Designing a minibinder against TsaE

The target is the tRNA threonylcarbamoyladenosine biosynthesis protein TsaE from Alphaproteobacteria, and the binder has 63 residues. Every structure and outcome here is a computed view of the interface, not something measured in a laboratory.

Target sequence: MYQLLKKKLDLDQLNILANDIALNSNCGDLLLLKGELGAGKTSFCRFFINSMYEKYSLPKPKIIRSPSFPILINYKIKNFEIFHYDFYRLKNVNELRELNIFENIQKNITLIEWPEIILRYKNITNYYLLNFKIINLKLRQIEIFHNNKAKLQDVYR

Starting design: MTKKEILKILEFILDAAKSAAYYLGDLANDPGASDEDREEYERQQRQFIEAHRIVKKIRERLA

The two are predicted to dock like this:
């Protein structure tokens, strides 16, 4: 894993980071979001999804809910979708296979909260790992890694 | 109560606290929410986040 960025951010700065990542994101991107409850994962996803709608000059969704109960909420962008998953309740690898995640990654952008079960696969490649840590009420620490060294040329602010 | 039974209860509480925190987050991010309501949802959300943190630590010690 290669570290691309490590920053301490408030909520407004997290929005800016999510926008920068969204501007540079393309189909096939897989973003795995680790962190404790309240560490900023869902806020990042909301900012990212809104930014993608702006990127393609589309009216943003009226509400971006967490996928905690349905496991998945998808957002259509022109020719592709953003898949927003929450794997907190997944118990085993067979449940993961039933979601057909691997078949859809290359055509879409995939955001996964609580990704520990997919990380056990060892066979996944070309993903970003975002590690969120709580510093205090206002500040979060965000570390971004990728498993492809070529991504070190990307600069996020 | 057995250790196994205690761990099951802790998992139930963790799941409930996560669900409550996420639901309150969705309410706080609803564009129709007043500022007063948003602040109350966020206050309640912080309580469930803290409860989840504490119960997670208890589970780790017991496991």
């Amino acid at each position: 894993m290669y570290q691309l960025l490590k920053k301490k951010l408030d909520l407004d700065q997290l929005n800016i980071l999510a926008n920068d990542i969204a501007l540079n994101s393309n189909c096939g991107d897989l973003l795995l979001l680790k962190g404790e409850l309240g560490a900023g994962k869902t806020s990042f996803c909301r900012f990212f999804i809104n930014s993608m709608y702006e990127k393609y000059s589309l009216p943003k969704p009226k509400i971006i809910r967490s996928p905690s109960f349905p496991i998945l909420i998808n957002y259509k962008i022109k020719n592709f979708e953003i898949f927003h998953y929450d794997f907190y309740r997944l118990k085993n690898v067979n449940e993961l296979r039933e979601l057909n995640i691997f078949e859809n990654i290359q055509k879409n952008i995939t955001l996964i909260e609580w990704p520990e079960i997919i990380l056990r696969y060892k066979n996944i490649t070309n993903y970003y790992l975002l590690n969120f840590k709580i510093i205090n009420l206002k500040l979060r620490q965000i570390e971004i890694f990728h498993n492809n060294k070529a991504k070190l040329q990307d600069v996020y602010r | 109560m057995t250790k196994k039974e205690i761990l099951k209860i802790l998992e139930f509480i963790l799941d409930a606290a996560k669900s409550a925190a996420y639901y309150l987050g969705d309410l706080a991010n609803d564009p129709g929410a007043s500022d007063e309501d948003r602040e109350e949802y966020e206050r309640q959300q912080r309580q469930f986040i803290e409860a989840h943190r504490i119960v997670k630590k208890i589970r780790e010690r017991l496991a």

The binder lays two helices against a surface made mostly of loops. On its first helix, Lys18 forms a salt bridge with target Asp86, hydrogen bonds to Ser68 and rests against Leu37, Tyr88 and Trp114. Binder Asp15 and Ser19 engage target Arg89, while binder Ala21 and Tyr22 meet target Leu37. Farther along, binder Asp26 and Asn29 reach target Arg46, and binder Asp30 touches target Ile63. From the second helix, Ile49 and His52 also cover target Leu37. All mutations are in the binder, each made on the best design so far, called the current lead.

1. If Tyr22 to His and Asp26 to Thr go into the binder, is the complex more or less stable? Result: predicted to be much less stable. The mutant has no reliable placement on the target. Tyr22 had hydrogen bonded to target Glu113 and Trp114, and Asp26 had paired with target Arg46. Threonine cannot supply that charge, but either mutation could be responsible.

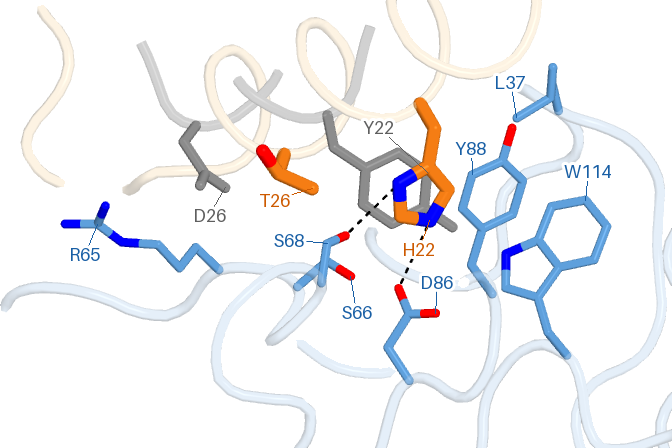
Tyr22 to His and Asp26 to Thr near target Leu37, Arg65, Ser66 and Ser68, with old side chains gray, new ones orange and target residues blue. Each close-up shows one of several predicted models, with close polar atoms joined by dashes; a bond that most other predictions lack is treated as absent in the text.

2. Does the mutant with Leu14 to Asp and Asp30 to Trp lose affinity? Result: yes, a large loss is predicted. Again no trustworthy binding position emerges. Leu14 only grazed target Tyr88, and Asp30 lay in a loop against target Ile63. A new charge on the helix or a bulky ring in the loop might be disruptive, but the two cannot be separated.

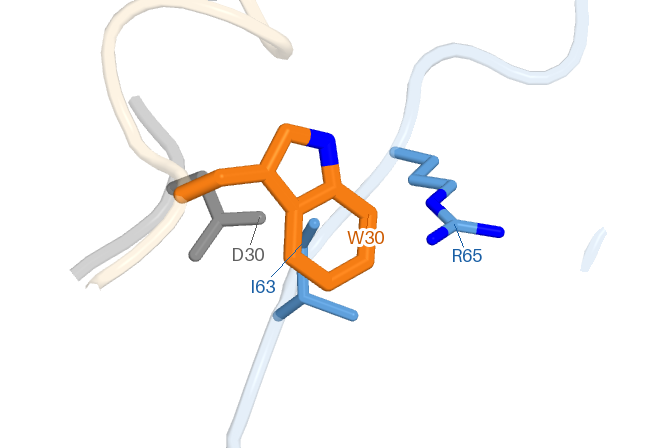
Asp30 to Trp near target Ile63 and Arg65, with the mutant laid onto the earlier design's pose.

3. What is the expected effect of Tyr22 to Asp? Result: expected to enhance binding greatly. Aspartate gives up the tyrosine's contacts with target Leu37, Glu113 and Trp114, stays against Ser66 and Ser68, and gains a hydrogen bond to Ser68. A short hydrogen bond acceptor may suit this serine-bearing loop well enough to offset the nearby negative charge of target Asp86. This mutant becomes the current lead.

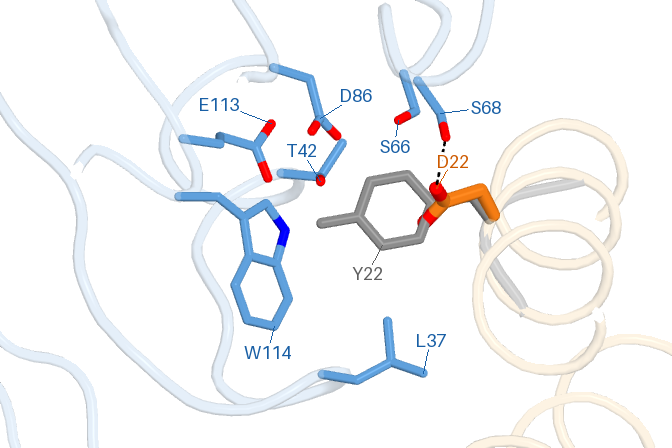
Tyr22 to Asp among target Leu37, Ser66, Ser68, Asp86 and Trp114.

4. Do Ser19 to Leu and His52 to Phe improve, impair or maintain binding? Result: they likely improve it. Leu19 trades the serine's hydrogen bond to target Arg89 for contact with Ser68 and Phe69. Phe52 stays on target Leu37 and leans against Tyr88, to which histidine had hydrogen bonded. Binder Asp15 loses its salt bridge to target Arg89. Better nonpolar coverage plausibly outweighs the lost polar links, though the credit belongs to the pair. Both mutations are carried forward.

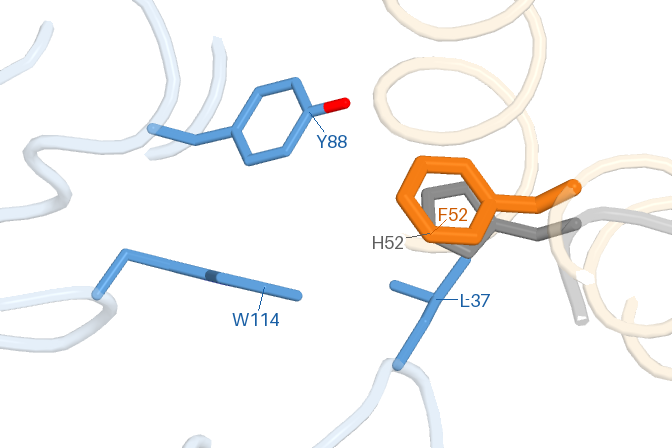
His52 to Phe beside target Leu37, Tyr88 and Trp114.

5. Would a mutant with Leu14 to Phe and binder Arg46 to Lys bind better or worse than the current lead? Result: far worse, by prediction. Phe14 makes fuller contact with target Tyr88, while Lys46 loses the arginine's faint touch on target Leu137. Binder Asp15 gains a hydrogen bond to target Tyr88, but binder Leu19 leaves target Phe69. The larger ring may shift the helix, although these changes hardly explain so large a drop.

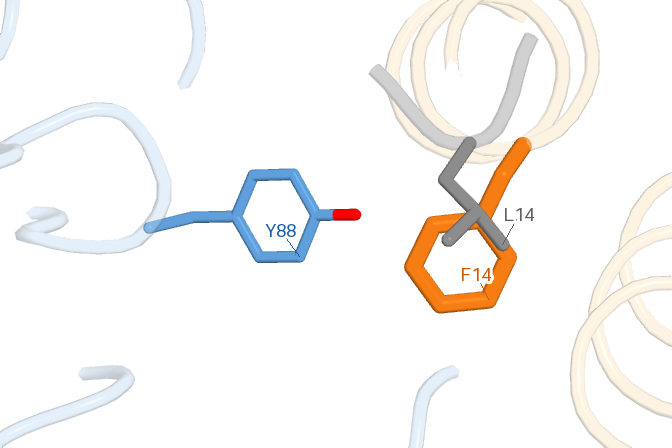
Leu14 to Phe next to target Tyr88.

6. Is binding enhanced by Asn29 to Ala? Result: no, predicted binding is essentially unaltered. Alanine still touches target Arg46, suggesting that the asparagine's amide is dispensable. Elsewhere, binder Arg53 gains a salt bridge to target Glu36 and binder Asp30 leaves target Ile63. The current lead keeps Asn29.

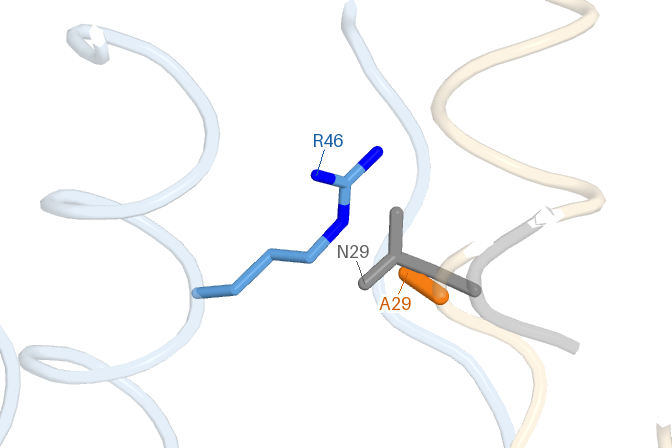
Asn29 to Ala next to target Arg46.

7. With Glu11 to Asp and Asp26 to Glu, is the complex more or less stable? Result: less stable, as modelled. Both mutations preserve charge, yet each residue loses a salt bridge, position 11 with target Lys91 and position 26 with target Arg46. Glu26 does keep the hydrogen bond to the backbone of target Ser66. Side chain length seems to matter for charge pairing, though neither mutation is tested alone.

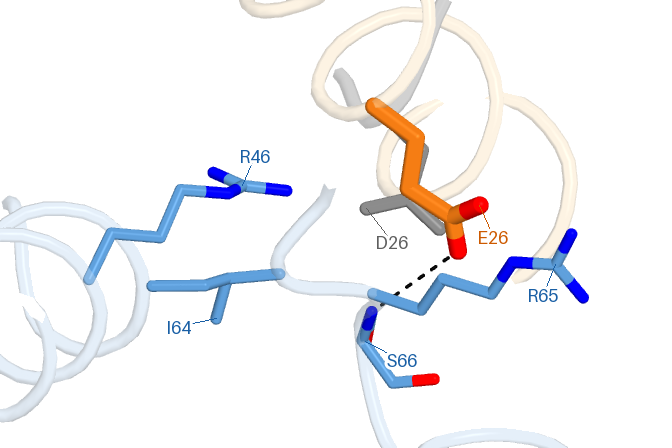
Asp26 to Glu near target Arg46, Arg65 and Ser66.

8. Does the Ala21 to Tyr mutant lose affinity? Result: no, predicted affinity is preserved. Tyrosine keeps the contact with target Leu37 and extends to Gly38, while binder Ile49 loses its hold on Leu37. The binder's Arg53 again pairs with target Glu36. The ring may simply replace coverage that a neighbor was providing, and the current lead retains Ala21.

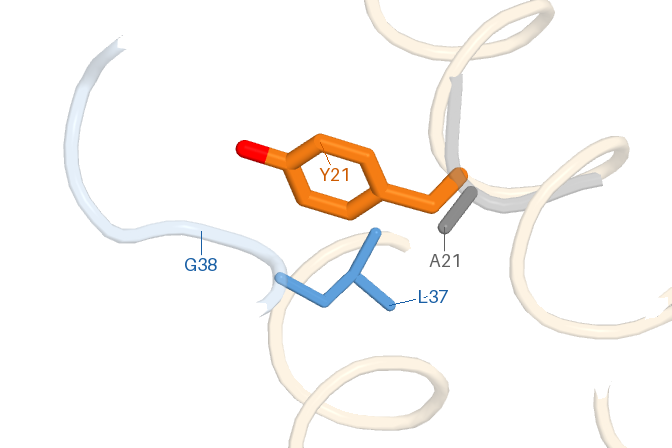
Ala21 to Tyr beside target Leu37 and Gly38.

9. How are Leu19 to Phe and Phe52 to Leu expected to affect binding? Result: expected to diminish it sharply. The mutant cannot be placed on the target with confidence. The swap preserves the binder's composition but changes the shapes offered to target Phe69 at one site and Leu37 and Tyr88 at the other. Nonpolar character alone is apparently insufficient at one or both.

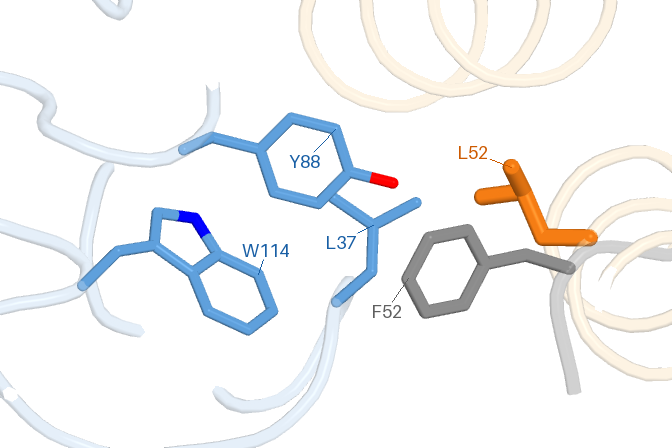
Phe52 to Leu near target Leu37, Tyr88 and Trp114.

10. Is Asn29 to Gly likely to improve, impair or maintain binding? Result: it likely impairs binding. Glycine makes no lasting contact with target Arg46, and binder Asp30 leaves target Ile63. Since alanine is tolerated, even a methyl group seems enough here. Glycine lacks that group and may also loosen the end of the helix.

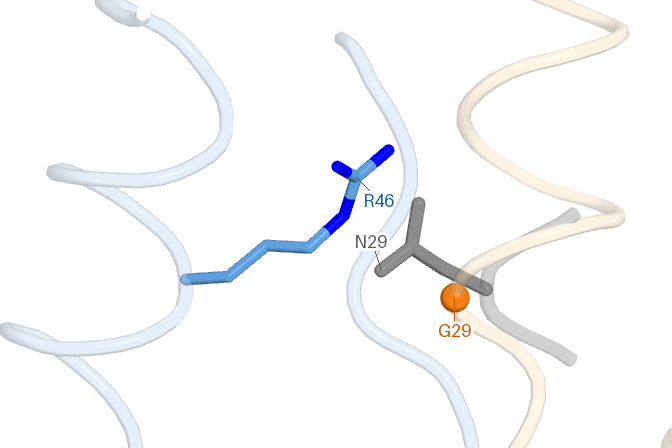
Asn29 to Gly next to target Arg46.

11. Would the Asp26 to Ala mutant bind better or worse than the current lead? Result: predicted to bind worse. Alanine still touches target Arg65 but loses both the salt bridge to Arg46 and the hydrogen bond to the Ser66 backbone. Binder Leu19, Asp22 and Asp30 also lose contacts, suggesting that Asp26 helps seat the whole helix.

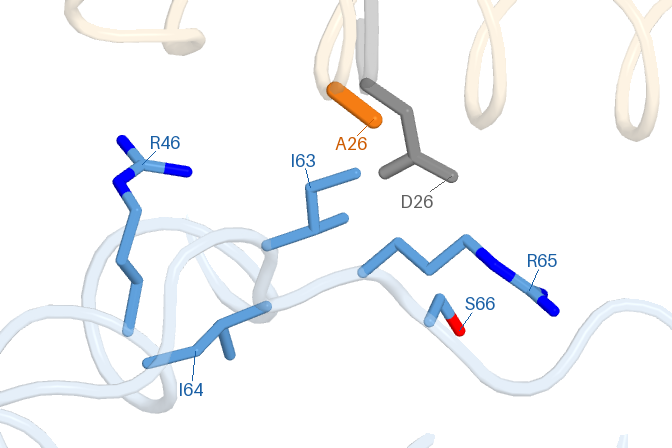
Asp26 to Ala near target Arg46, Ile63, Arg65 and Ser66.

12. Does Asp22 to Gln enhance binding? Result: no, predicted binding is diminished. Glutamine removes the like-charge pairing with target Asp86 and reaches Leu37, and binder Asp15 regains its salt bridge to target Arg89. However, the hydrogen bond from position 22 to target Ser68 disappears. Tyrosine also lacked that bond, which supports the inference that it matters more than the extra reach.

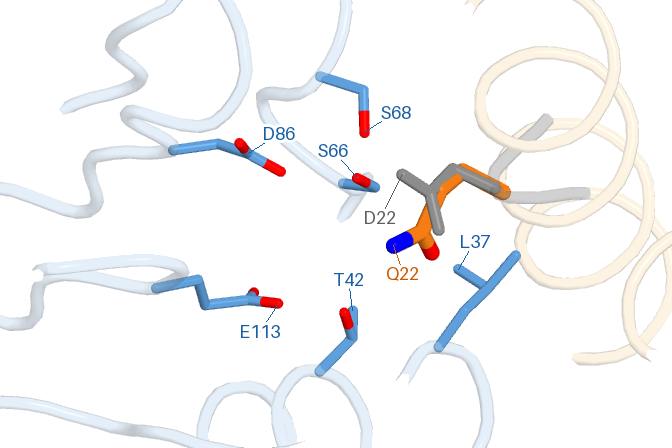
Asp22 to Gln among target Leu37, Ser66, Ser68 and Asp86.

13. If Leu19 to Asp goes into the binder, is the complex more or less stable? Result: computed to be less stable. Aspartate forms a salt bridge with target Arg89 but abandons Ser68 and Phe69, and binder Lys18 loses its hydrogen bond to target Ser68. The new charge pair, which must compete with water, seems a poor exchange for the leucine's fit.

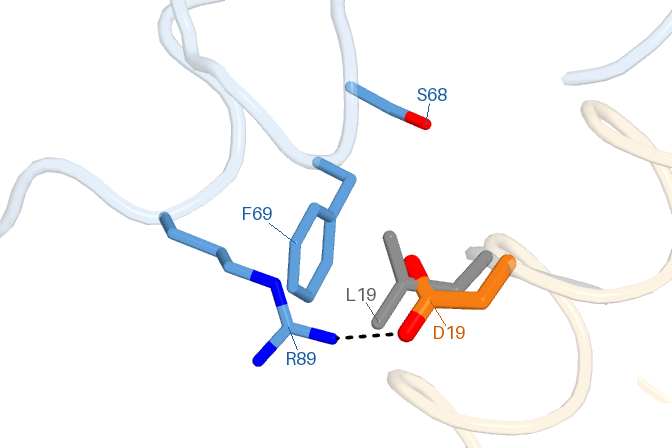
Leu19 to Asp near target Ser68, Phe69 and Arg89.

14. Does the mutant with Leu19 to Phe and Ala21 to Ile lose affinity? Result: yes, predicted affinity falls steeply. Phe19 touches target Phe69 but no longer Ser68, while Ile21 meets target Leu37 as alanine did. Both mutants carrying Phe19 fare badly, which casts suspicion on the ring. Each has a second mutation, however, and branched isoleucine could be awkward at position 21 even though tyrosine fits.

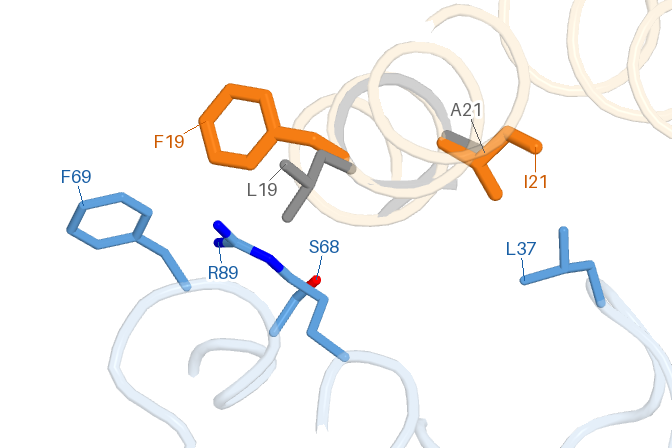
Leu19 to Phe and Ala21 to Ile near target Leu37, Ser68, Phe69 and Arg89.

15. What effect on binding is expected from Phe52 to Met? Result: expected to diminish it greatly. Methionine keeps the contact with target Leu37 but loses Tyr88, and a new salt bridge between binder Asp15 and target Lys91 does not compensate. A flat, rigid ring probably spans Leu37 and Tyr88 better than an aliphatic chain, consistent with the poor showing of the Leu52 double mutant.

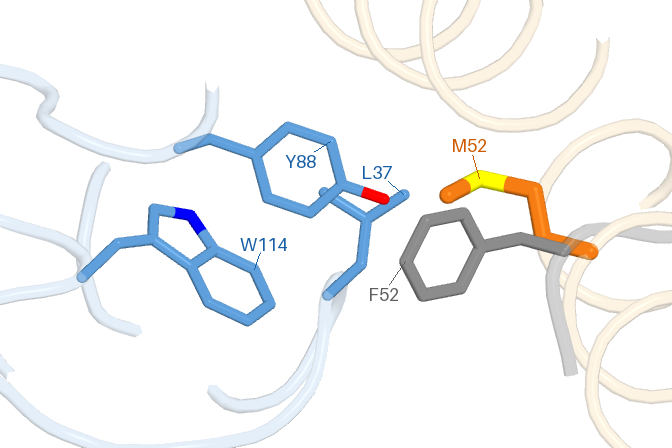
Phe52 to Met beside target Leu37, Tyr88 and Trp114.

16. Does Lys18 to Phe improve, impair or maintain binding? Result: it likely impairs binding severely. Phenylalanine still lies against target Leu37, Tyr88 and Trp114, but cannot form the salt bridge to Asp86 or the hydrogen bond to Ser68. Binder Asp22 gains a hydrogen bond to target Ser66, to little avail. This pocket appears to need both the lysine's nonpolar stem and its charged tip, which may also ease the repulsion between binder Asp22 and target Asp86.

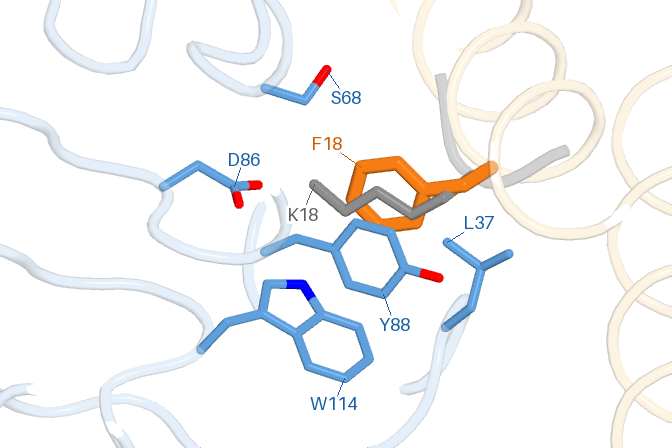
Lys18 to Phe among target Leu37, Ser68, Asp86, Tyr88 and Trp114.

17. Would a mutant with binder Arg46 to Phe hold the target more or less tightly than the current lead? Result: neither, predicted binding is about the same. The ring settles against target Leu137, which arginine only brushed. Extra contact at this edge of the interface seems to be worth little, and the mutation is not kept.

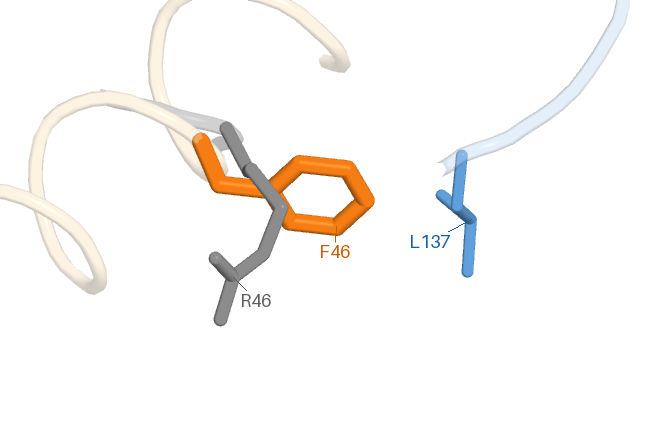
Binder Arg46 to Phe next to target Leu137.

18. Is binding enhanced by Asp15 to Tyr together with Glu60 to Asp? Result: yes, it is predicted to be enhanced. Asp15 only skimmed target Tyr88, whereas tyrosine lies against both Tyr88 and Arg89, partners that suit an aromatic ring. Position 60 has no persistent target contact before or after. Tyr15 is therefore the likelier contributor, although it is not tested alone. Both mutations are kept.

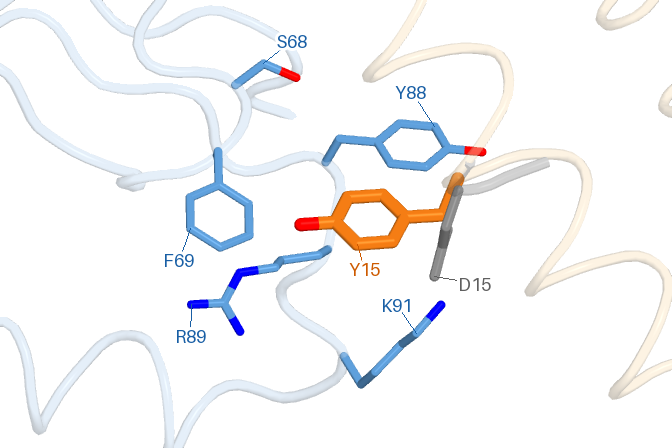
Asp15 to Tyr near target Phe69, Tyr88, Arg89 and Lys91.

This last mutant is the best design overall, carrying Tyr15, Leu19, Asp22, Phe52 and Asp60. Its interface is modelled with confidence, and it is predicted to bind far better than the starting design.

Final design: MTKKEILKILEFILYAAKLAADYLGDLANDPGASDEDREEYERQQRQFIEAFRIVKKIRDRLA

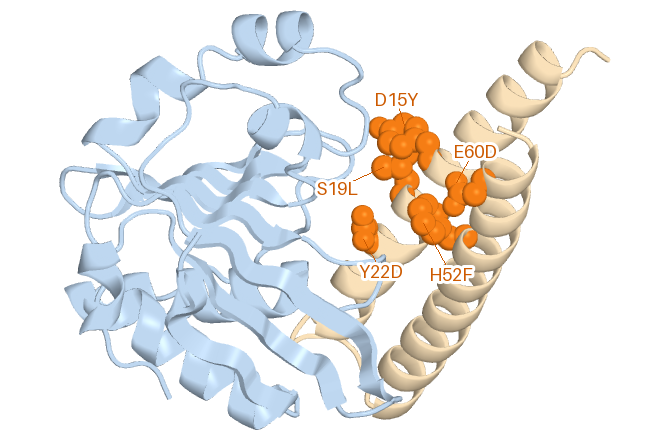
The final complex, with the target pale blue, the binder pale orange and side chains that differ from the start shown as orange spheres.

The predictions favor a binder anchored by Lys18, with its stem against target Leu37, Tyr88 and Trp114 and its tip paired with Asp86. They favor short acidic side chains nearby: Asp22 to hydrogen bond with target Ser68, and Asp26 to hold target Arg46 and the Ser66 backbone. Around these polar contacts they favor shaped packing, with Leu19 against target Ser68 and Phe69, Phe52 across target Leu37 and Tyr88, and probably Tyr15 over target Tyr88 and Arg89. Individual substitutions at binder positions 21, 29 and 46 can be tolerated, but bring no predicted gain.

The predictions argue against replacing Lys18 with a nonpolar ring, putting a longer side chain at 22, stripping the carboxylate from 26, placing an acid at 19 or glycine at 29, and giving up the ring at 52. Phenylalanine at 19 and changes to Leu14 are also suspect, though seen only in double mutants. An added salt bridge or larger side chain is no guarantee of stronger predicted binding, especially when it costs one of the central contacts.